Improving an antibody against a carrier domain, one residue at a time

A tyrosine in a loop, flanked by leucines, is the most distinctive residue of this site on a carrier domain-containing protein from Pseudomonadota. Nearby helices mix hydrophobic side chains with serines and acidic residues. The binder is an antibody Fv, made of a VH and a VL chain. All structures and binding outcomes here are computed, and none has been tested experimentally.

Target sequence: MNANQISQIAASVLYLDDVSAIDTGKSLFKEYGMSSLDFVDFTYELKAAANKEFDPDQLWPINTMMNNPSFYAAGAWTDEGRAELVRLFDGHASVPTAPGAEELYALFSVGYVEHRLRAL

Starting antibody: VH: QVQLVESGPGRVKPSQTLSLTCTVSGDSNSKKRAAWNWIRQPAGKELEWIGRILTTGLTRYNPSLKSRVTISVDRSKNEFSLTLNSVTAADTAVYFCGRRTKNGFDYYWGQGTLVTVSS VL: AIQMTQSPSTLSASVGDRVTITCRASQDIYNLLAWYQQKPGKAPKLLIYDASSLASGVPTRFSGSGSGTEFTLTISSLQPDDFASYYCQQAYDSYTFGRGTKVEIK

The predicted pose of the binder on its target:
């Protein structure tokens, strides 16, 4: 799937009348207010359009990673966890040195989704 | 204060098509960004989700009903509809239409309409 | 399809009691769980969405908790208006309802 197809789905799920309102570099969570229900609807539509099977946490694995003690412990990312974050965003975005959840959610863009779907 | 009213036939013969309309009224009904749902409940049994349509036209259906169900919206009439093909006695239930806002704070339901499938 | 196991199926309680209802999902549904109240002959009413968020106009004696596969609806002090059936619904996929819990006068 290309960014334009992904933007069309995002606009539909987010109740935007015009796909041109979607900046492919802006966070769907932060800039466009994607809720948990919107995210699940978005994932469902992506699966159908891409003819692929994956769970929402495979599309956006941050919460799952933060619940894994090998990746996130004592309020901080482990070396292994940060390496996985770098791998997740490789070719798309730079990972902050000690990212909080909100900084990471700022990276969930149409561009990220296009990149991620190639690995799924 | 959104109000929803289900309308349609109270009785449908087996193998025929059940068609229901949900008429929506209130100060922001046709322009609200929402998810429009159909659910049903057979007498004395659990609620069953049938499907939903977003204000943008995206549909999602219960997999067990997907081959028989269509949900659509007519923005000019402030209505959305349910069509269920090839009905049997198992489709006898009270049918409710419902509307949930994007933020999830409001969820309004109609009072329901009984549809009986019988010869 | 995701199965929702709701317990108990029936609960007898008195006004003022603390009531707890449990819902278990057959797989991880994160926080995508809603709770509904339904009285006989009436449409269901949303109480809780996203596992713990209180819906508009719902009294604060209702609360929800849980994530993943186990969820709880609590009524801190049961009122006469609360004798009803309660349903959980997963919002992760296909929107499966639990079988319901009927809360009856003891």
């Amino acid at each position: 799937m290309n960014a334009n197809q992904i933007s069309q789905i995002a606009a539909s799920v987010l109740y935007l009348d015009d796909v041109s309102a979607i900046d492919t570099g802006k966070s769907l969570f932060k800039e466009y207010g994607m809720s948990s229900l919107d995210f699940v609807d978005f994932t469902y539509e992506l699966k159908a359009a891409a003819n692929k099977e994956f769970d929402p946490d495979q599309l956006w694995p941050i919460n799952t990673m933060m619940n894994n003690p090998s990746f996130y412990a004592a309020g901080a990312w482990t070396d292994e966890g940060r390496a996985e974050l770098v791998r997740l965003f490789d070719g798309h975005a730079s990972v902050p040195t000690a990212p909080g959840a909100e900084e990471l959610y700022a990276l969930f863009s149409v561009g990220y989704v296009e990149h991620r779907l190639r690995a799924l | 204060q959104v109000q929803l009213v289900e309308s349609g036939p109270g009785r449908v013969k087996p193998s025929q098509t059940l068609s229901l309309t949900c008429t929506v009224s209130g100060d922001s009904n046709s322009k609200k960004r929402a998810a429009w749902n159909w659910i049903r409940q057979p007498a004395g049994k659990e609620l069953e989700w049938i499907g939903r349509i977003l204000t943008t036209g995206l549909t999602r259906y219960n997999p067990s009903l997907k081959s028989r169900v269509t949900i659509s919206v007519d923005r000019s009439k402030n209505e959305f509809s349910l069509t269920l093909n090839s009905v049997t006695a198992a489709d006898t239930a009270v049918y409710f239409c419902g509307r949930r806002t994007k933020n999830g704070f409001d969820y309004y339901w109609g009072q329901g309409t009984l549809v009986t499938v019988s010869s | 399809a995701i199965q929702m196991t709701q317990s108990p199926s029936t609960l007898s309680a008195s006004v003022g009691d603390r009531v707890t209802i449990t819902c278990r999902a057959s797989q991880d549904i994160y926080n995508l769980l809603a709770w509904y109240q339904q009285k006989p002959g009436k449409a269901p009413k949303l109480l809780i969405y996203d596992a713990s968020s209180l819906a508009s106009g719902v009294p604060t004696r209702f609360s929800g908790s849980g994530s993943g596969t186990e969820f709880t609806l609590t009524i801190s002090s049961l009122q006469p208006d609360d004798f009803a059936s309660y349903y959980c619904q997963q919002a992760y996929d296909s929107y499966t309802f639990g079988r319901g819990t009927k809360v009856e006068i003891k």

Numbering is sequential along each chain, without an antibody numbering scheme. Antibody residues are marked VH or VL, and unmarked residues belong to the target.

In the starting model, VH Arg33, VH Thr56 and VH Lys102 gather around Tyr15. VH Arg52 forms a salt bridge with Asp41, and VH Lys102 forms one with Asp38. VH Leu58 rests against Ser12 and Glu45, and VH Arg60 against Tyr44, while the light chain meets Ser36, Pro56 and Asp57. Each design makes one change to the reference, the best design so far, and is compared with it.

VL Leu32→Ile, in CDR-L1, improves predicted affinity for the target. The leucine packs against Ser36, whereas the isoleucine only grazes Ser36 and Val40. Elsewhere, VH Arg52 gains a salt bridge with Glu45. Isoleucine is just as hydrophobic but branches closer to the backbone, so it may let the antibody settle a little differently, although its own light contacts do not explain the gain. This design becomes the reference.

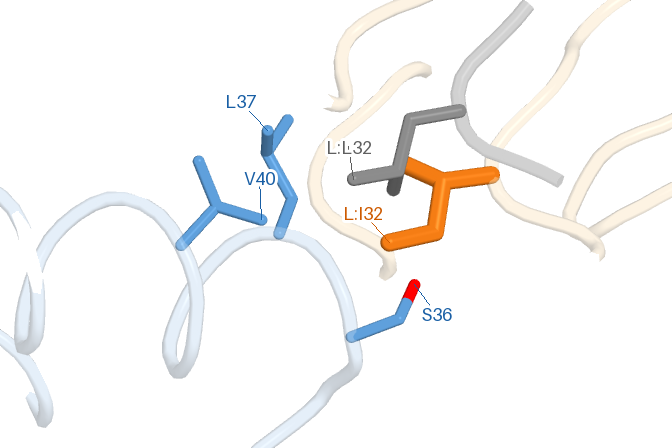
VL Leu32→Ile beside Ser36, Leu37 and Val40, with the old side chain in gray, the new one in orange and target residues in blue. Here and below, any dashes link polar atoms that lie close in one sampled model; the text counts only contacts that most of the models share.

With VH Arg60→Ser, in CDR-H2, predicted affinity falls far below that of the reference. The arginine lies against Tyr44, and with serine the complex can no longer be modelled with confidence. Arginine offers an aromatic ring both a long aliphatic stem and a flat, charged tip, and serine probably cannot reach far enough to replace either. The arginine stays.

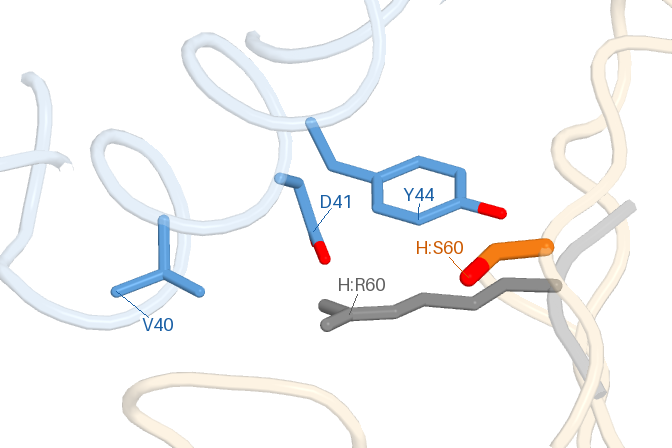
VH Arg60→Ser, shown with Val40, Asp41 and Tyr44.

If VH Arg60→Leu is introduced instead, the antibody is expected to be a much looser partner. Again no reliable binding pose emerges. Leucine could in principle pack on Tyr44, so the result suggests that hydrophobic bulk is not enough and that arginine's length or charge matters. The reference is unchanged.

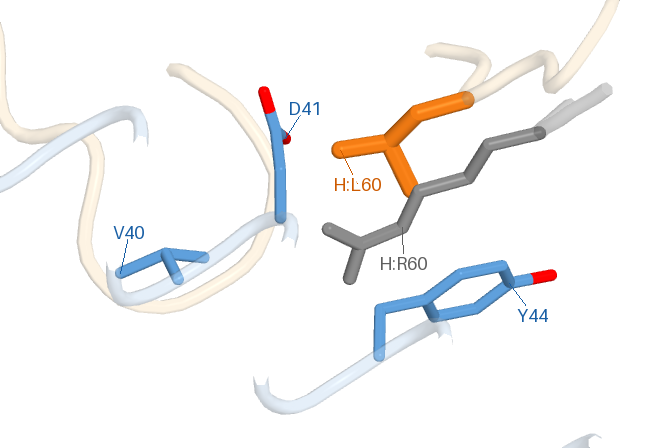
VH Arg60→Leu near Val40, Asp41 and Tyr44.

VH Leu58→Val, also in CDR-H2, greatly weakens predicted affinity. In the reference this leucine packs against Glu45, but the valine design has no dependable pose to inspect. A hydrophobic residue can lie along the carbon stem of a glutamate, and valine, one carbon shorter and branched near the backbone, may fail to do so. The change is dropped.

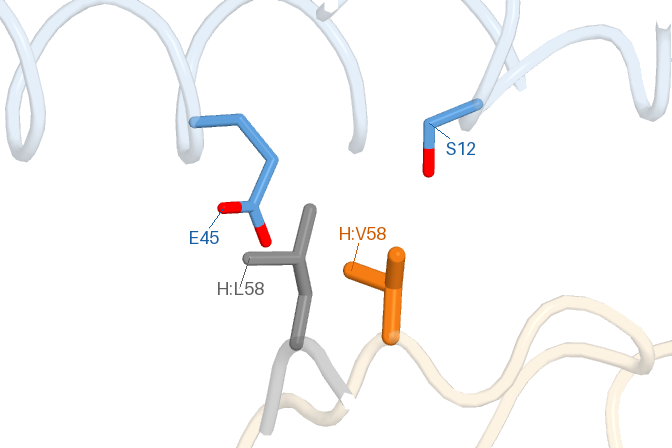
VH Leu58→Val with Ser12 and Glu45.

For VL Ala91→Ile, in CDR-L3, computed affinity is lower than the reference's. The alanine just brushes Leu37 and Val40. The isoleucine packs properly on Leu37, but the salt bridge from VH Arg52 to Glu45 disappears. The extra bulk plausibly shifts the antibody, a reminder that a closer local contact can come at a cost elsewhere. Alanine is kept.

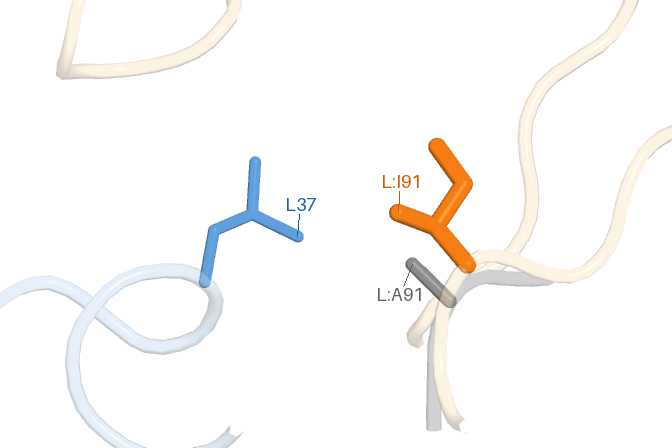
VL Ala91→Ile next to Leu37.

With VL Tyr92→His, at the next CDR-L3 position, the target is predicted to find an essentially unchanged partner. The tyrosine packs on Pro56 and hydrogen bonds to Asp57, while histidine keeps only the packing. Either flat ring can sit against a proline, and the hydrogen bond appears to add little. With no clear gain, the reference keeps its tyrosine.

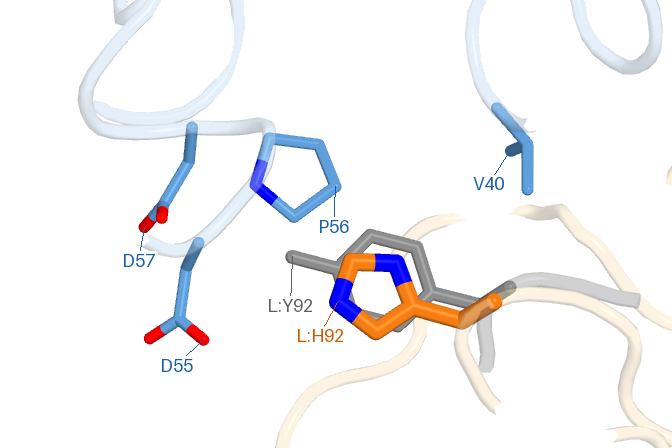
VL Tyr92→His alongside Val40, Asp55, Pro56 and Asp57.

VH Arg60→Thr sharply weakens modelled affinity. The arginine's contact with Tyr44 gives way to a complex with no trustworthy pose, as with serine and leucine. Small polar, hydrophobic and branched polar replacements all fare alike, which points to a need for reach, positive charge or both beside this acidic helix. The change is not carried forward.

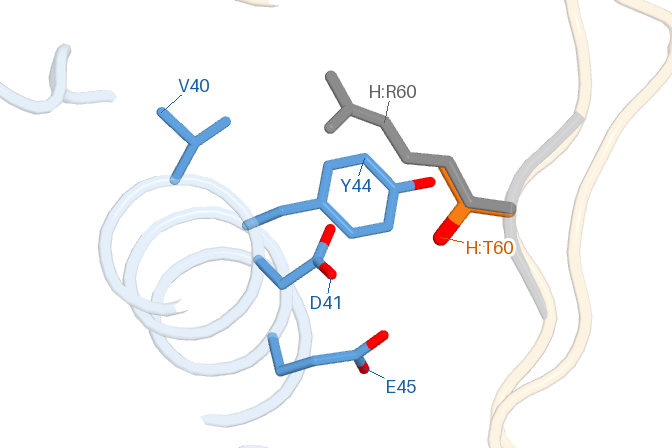
VH Arg60→Thr, laid onto the earlier design's pose, with Val40, Asp41, Tyr44 and Glu45.

After VH Leu54→Asp, in CDR-H2, predicted affinity is greatly diminished relative to the reference. The leucine makes only glancing contact with Ser12, yet the aspartate design cannot be placed confidently on the target. Aspartate brings a negative charge toward a surface that already carries Asp41 and Glu45, so repulsion or the cost of burying that charge is a likely cause. Even a lightly engaged position can be sensitive to chemistry, and this change is discarded.

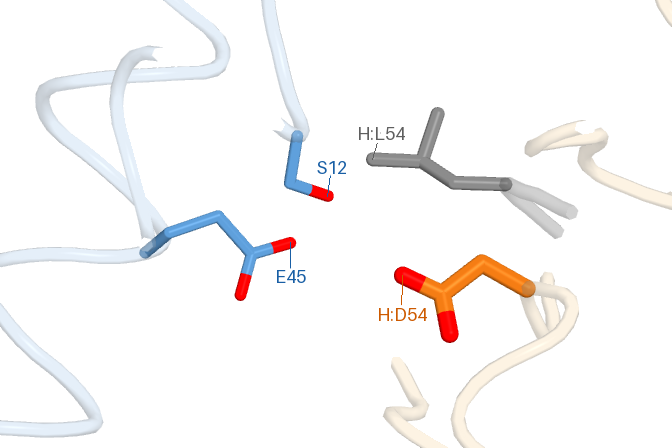
VH Leu54→Asp, shown with Ser12 and Glu45.

If VL Tyr95→Lys is built into CDR-L3, the antibody is expected to bind about as tightly as before. The tyrosine skims Leu37 and Asp41, and the lysine makes no lasting contact with the target, though VH Arg33 picks up packing on Leu14. A positive charge near Asp41 might seem attractive, but no steady salt bridge forms. The reference stands.

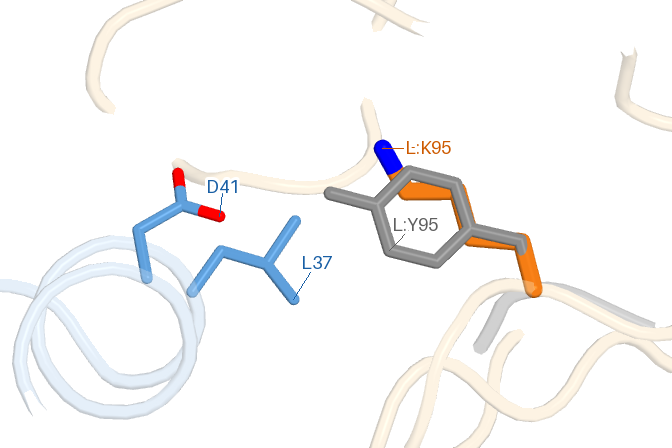
VL Tyr95→Lys near Leu37 and Asp41.

VL Asp50→Lys, in CDR-L2, weakens predicted affinity. The aspartate hydrogen bonds to Ser36, whereas the lysine finds no stable partner on the target. A short carboxylate is a good acceptor for a serine hydroxyl, and a long, flexible amine seems a poor substitute. Adding positive charge does not automatically help against an acidic site, and the aspartate is retained.

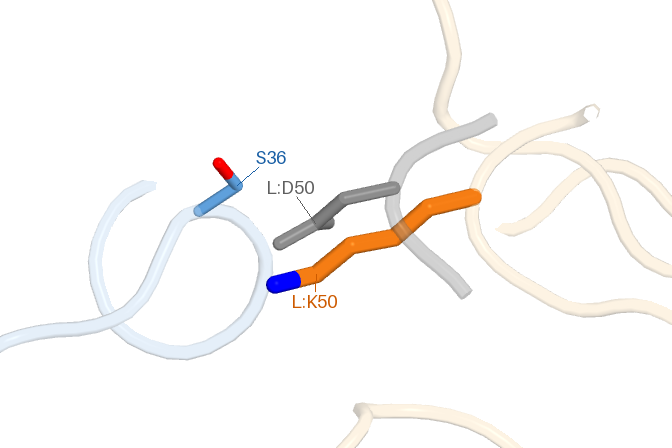
VL Asp50→Lys beside Ser36.

With VH Arg33→Pro, in CDR-H1, predicted affinity rises far above that of the reference. In the reference model, the arginine hydrogen bonds to the backbone of Ala11 and Leu16 and packs on Tyr15, Leu16 and Asp17. Proline gives up those hydrogen bonds and keeps the packing on Tyr15 and Asp17. Around it, VH Ala35 now packs on Tyr15, VH Arg100 hydrogen bonds to Tyr15, and VH Lys102 packs on Leu14. The compact, rigid proline may shape its loop and leave room for the tyrosine to nestle among these neighbors. This design becomes the reference.

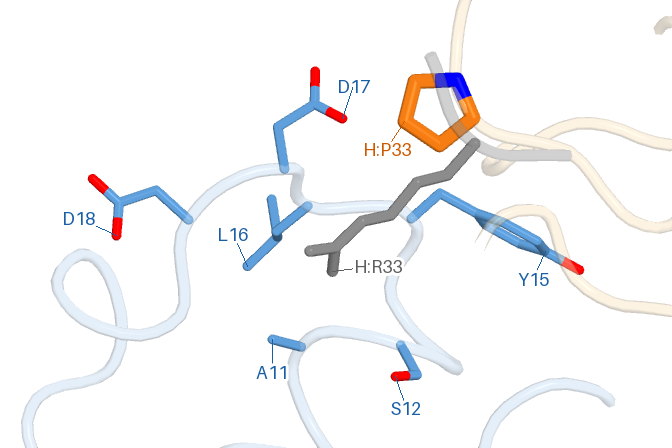
VH Arg33→Pro with Ala11, Ser12, Tyr15, Leu16, Asp17 and Asp18.

If VH Pro33→Ile follows, the target is predicted to find a looser partner. Isoleucine still packs on Tyr15 but loses Asp17. VH Phe105 gains packing on Leu37 and VL Asp50 a hydrogen bond to Ser36, while VH Lys102 loses both its contact with Leu14 and its salt bridge with Asp38, and VL Ile32 comes away from Ser36. Since proline outperforms both arginine and isoleucine, its small size or backbone constraint probably matters more than hydrophobicity alone. Proline remains.

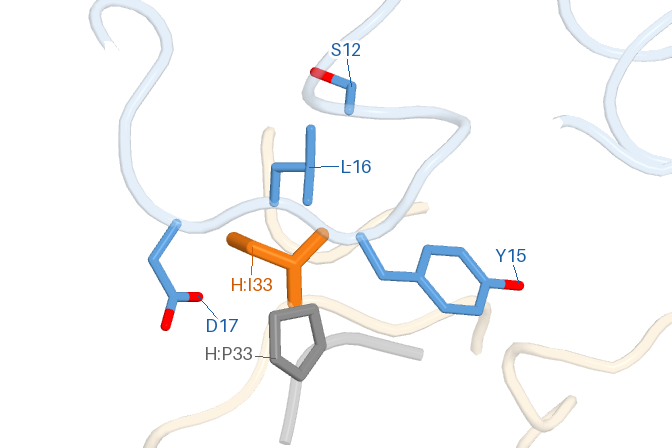
VH Pro33→Ile near Ser12, Tyr15, Leu16 and Asp17.

VL Tyr95→Ala leaves predicted affinity about as it is. The tyrosine's faint contacts with Leu37 and Asp41 vanish, and alanine makes no steady ones of its own. With an aromatic, a charged and a small residue all tolerated, this side chain appears to contribute little to the interface. The reference keeps tyrosine.

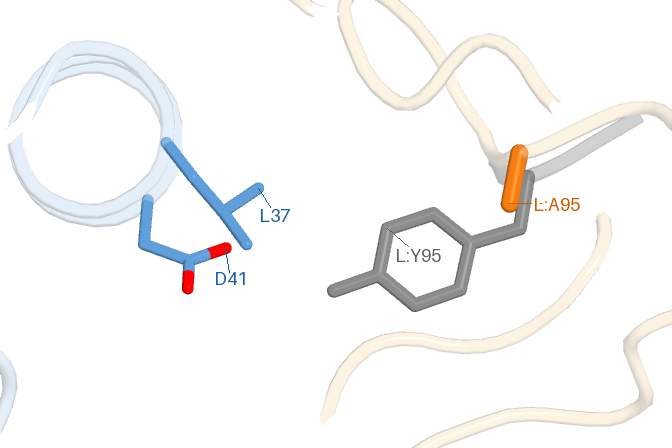
VL Tyr95→Ala, shown with Leu37 and Asp41.

For VH Leu54→Phe, computed affinity improves over the reference. In the current reference the leucine packs on Ser12 and Val13, and the phenylalanine extends across Val13, Tyr15 and Asp41. Its broad, uncharged ring seems to fill the space between the tyrosine loop and the acidic helix better than leucine, without the charge that aspartate brings. The change is adopted into the reference.

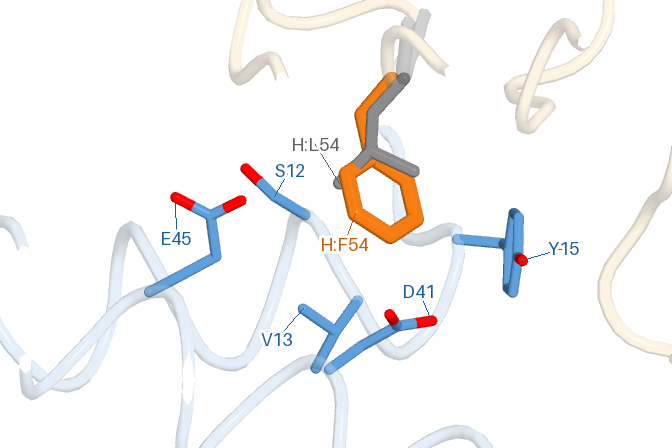
VH Leu54→Phe among Ser12, Val13, Tyr15, Asp41 and Glu45.

If VL Ile32→Gly is introduced, the antibody is predicted to be a far looser partner. By now the isoleucine packs on Ser36, Leu37 and Val40, and glycine holds none of them. The effects spread to the heavy chain: VH Arg52 and VH Phe54 lose Asp41, and VH Lys102 loses its hydrogen bond to the Gly33 backbone. New packing of VH Pro33 on Leu16, and of VH Phe54 and VH Leu58 on Ser12, does not compensate. The isoleucine likely braces the antibody against this helix, and it is kept.

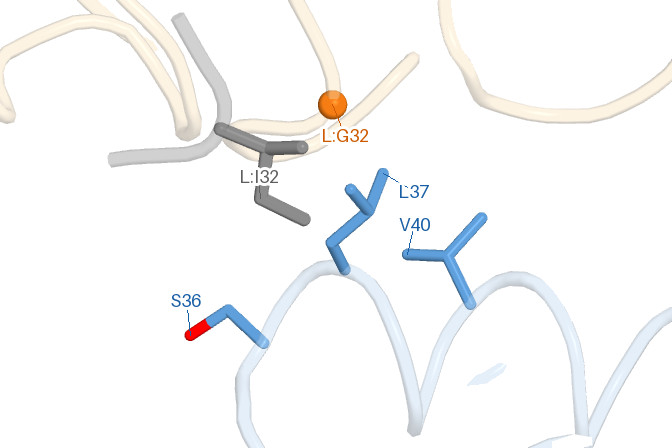
VL Ile32→Gly beside Ser36, Leu37 and Val40.

VH Phe54→Tyr weakens predicted affinity. The tyrosine packs on Ser12 and Val13, giving up the phenylalanine's contacts with Tyr15 and Asp41. VH Pro33 gains Leu16, VH Leu58 gains Ser12 and VH Arg60 forms a salt bridge with Glu45, while VL Asn31 loses its hydrogen bond to Ser36. The added hydroxyl may be too bulky or too polar for the space the phenylalanine occupies, pushing the ring aside. Phenylalanine stays.

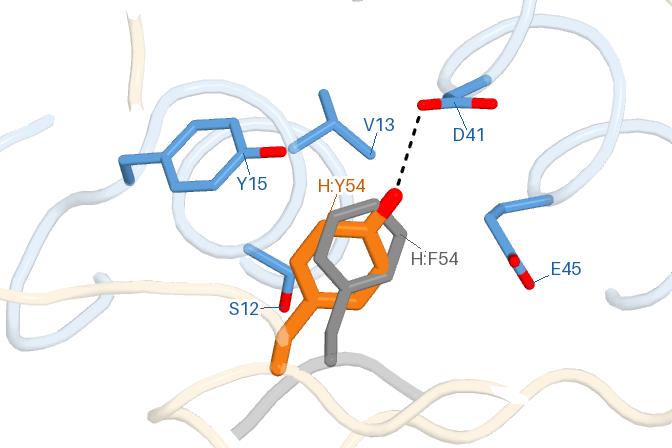
VH Phe54→Tyr with Ser12, Val13, Tyr15, Asp41 and Glu45.

The best design overall carries VL Leu32→Ile + VH Arg33→Pro + VH Leu54→Phe. Its interface is modelled with confidence, and its predicted affinity is far better than that of the starting antibody.

Final antibody: VH: QVQLVESGPGRVKPSQTLSLTCTVSGDSNSKKPAAWNWIRQPAGKELEWIGRIFTTGLTRYNPSLKSRVTISVDRSKNEFSLTLNSVTAADTAVYFCGRRTKNGFDYYWGQGTLVTVSS VL: AIQMTQSPSTLSASVGDRVTITCRASQDIYNILAWYQQKPGKAPKLLIYDASSLASGVPTRFSGSGSGTEFTLTISSLQPDDFASYYCQQAYDSYTFGRGTKVEIK

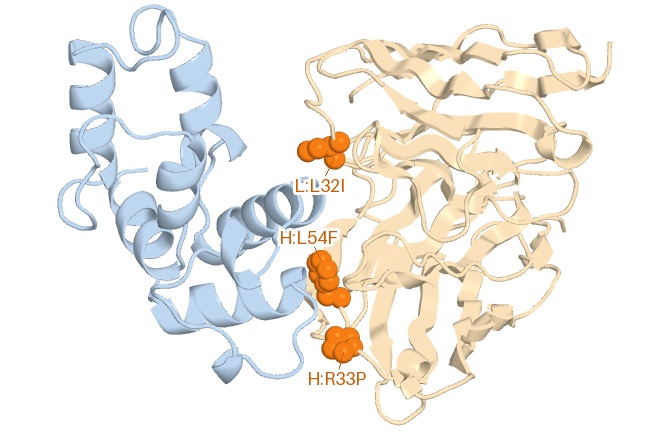
The whole final complex, with the target in pale blue, the antibody in pale orange and the side chains that differ from the start as orange spheres.

The predictions favor a binder that closely surrounds Tyr15, with a compact proline at VH 33, a nonpolar aromatic ring at VH 54, packing from VH Ala35 and VH Lys102, and a hydrogen bond from VH Arg100. They also favor positive charges placed where they can pair: in the final model VH Arg52 meets Asp41 and Glu45, VH Arg100 meets Asp41, and VH Lys102 meets Asp38, although none of these three is varied here. VH 60 appears to need its long arginine against Tyr44, and VH 58 the reach of leucine toward Glu45.

On the light chain, the models prefer isoleucine at VL 32 against Ser36, Leu37 and Val40, a small residue at VL 91 and aspartate at VL 50 near Ser36. VL 92 accepts either tyrosine or histidine against Pro56, and VL 95 is permissive. The changes they disfavor are shortening VH Arg60 or VH Leu58, removing the side chain at VL 32, putting an acid or a ring hydroxyl at VH 54, adding bulk at VH 33 or VL 91, and reversing the charge at VL 50.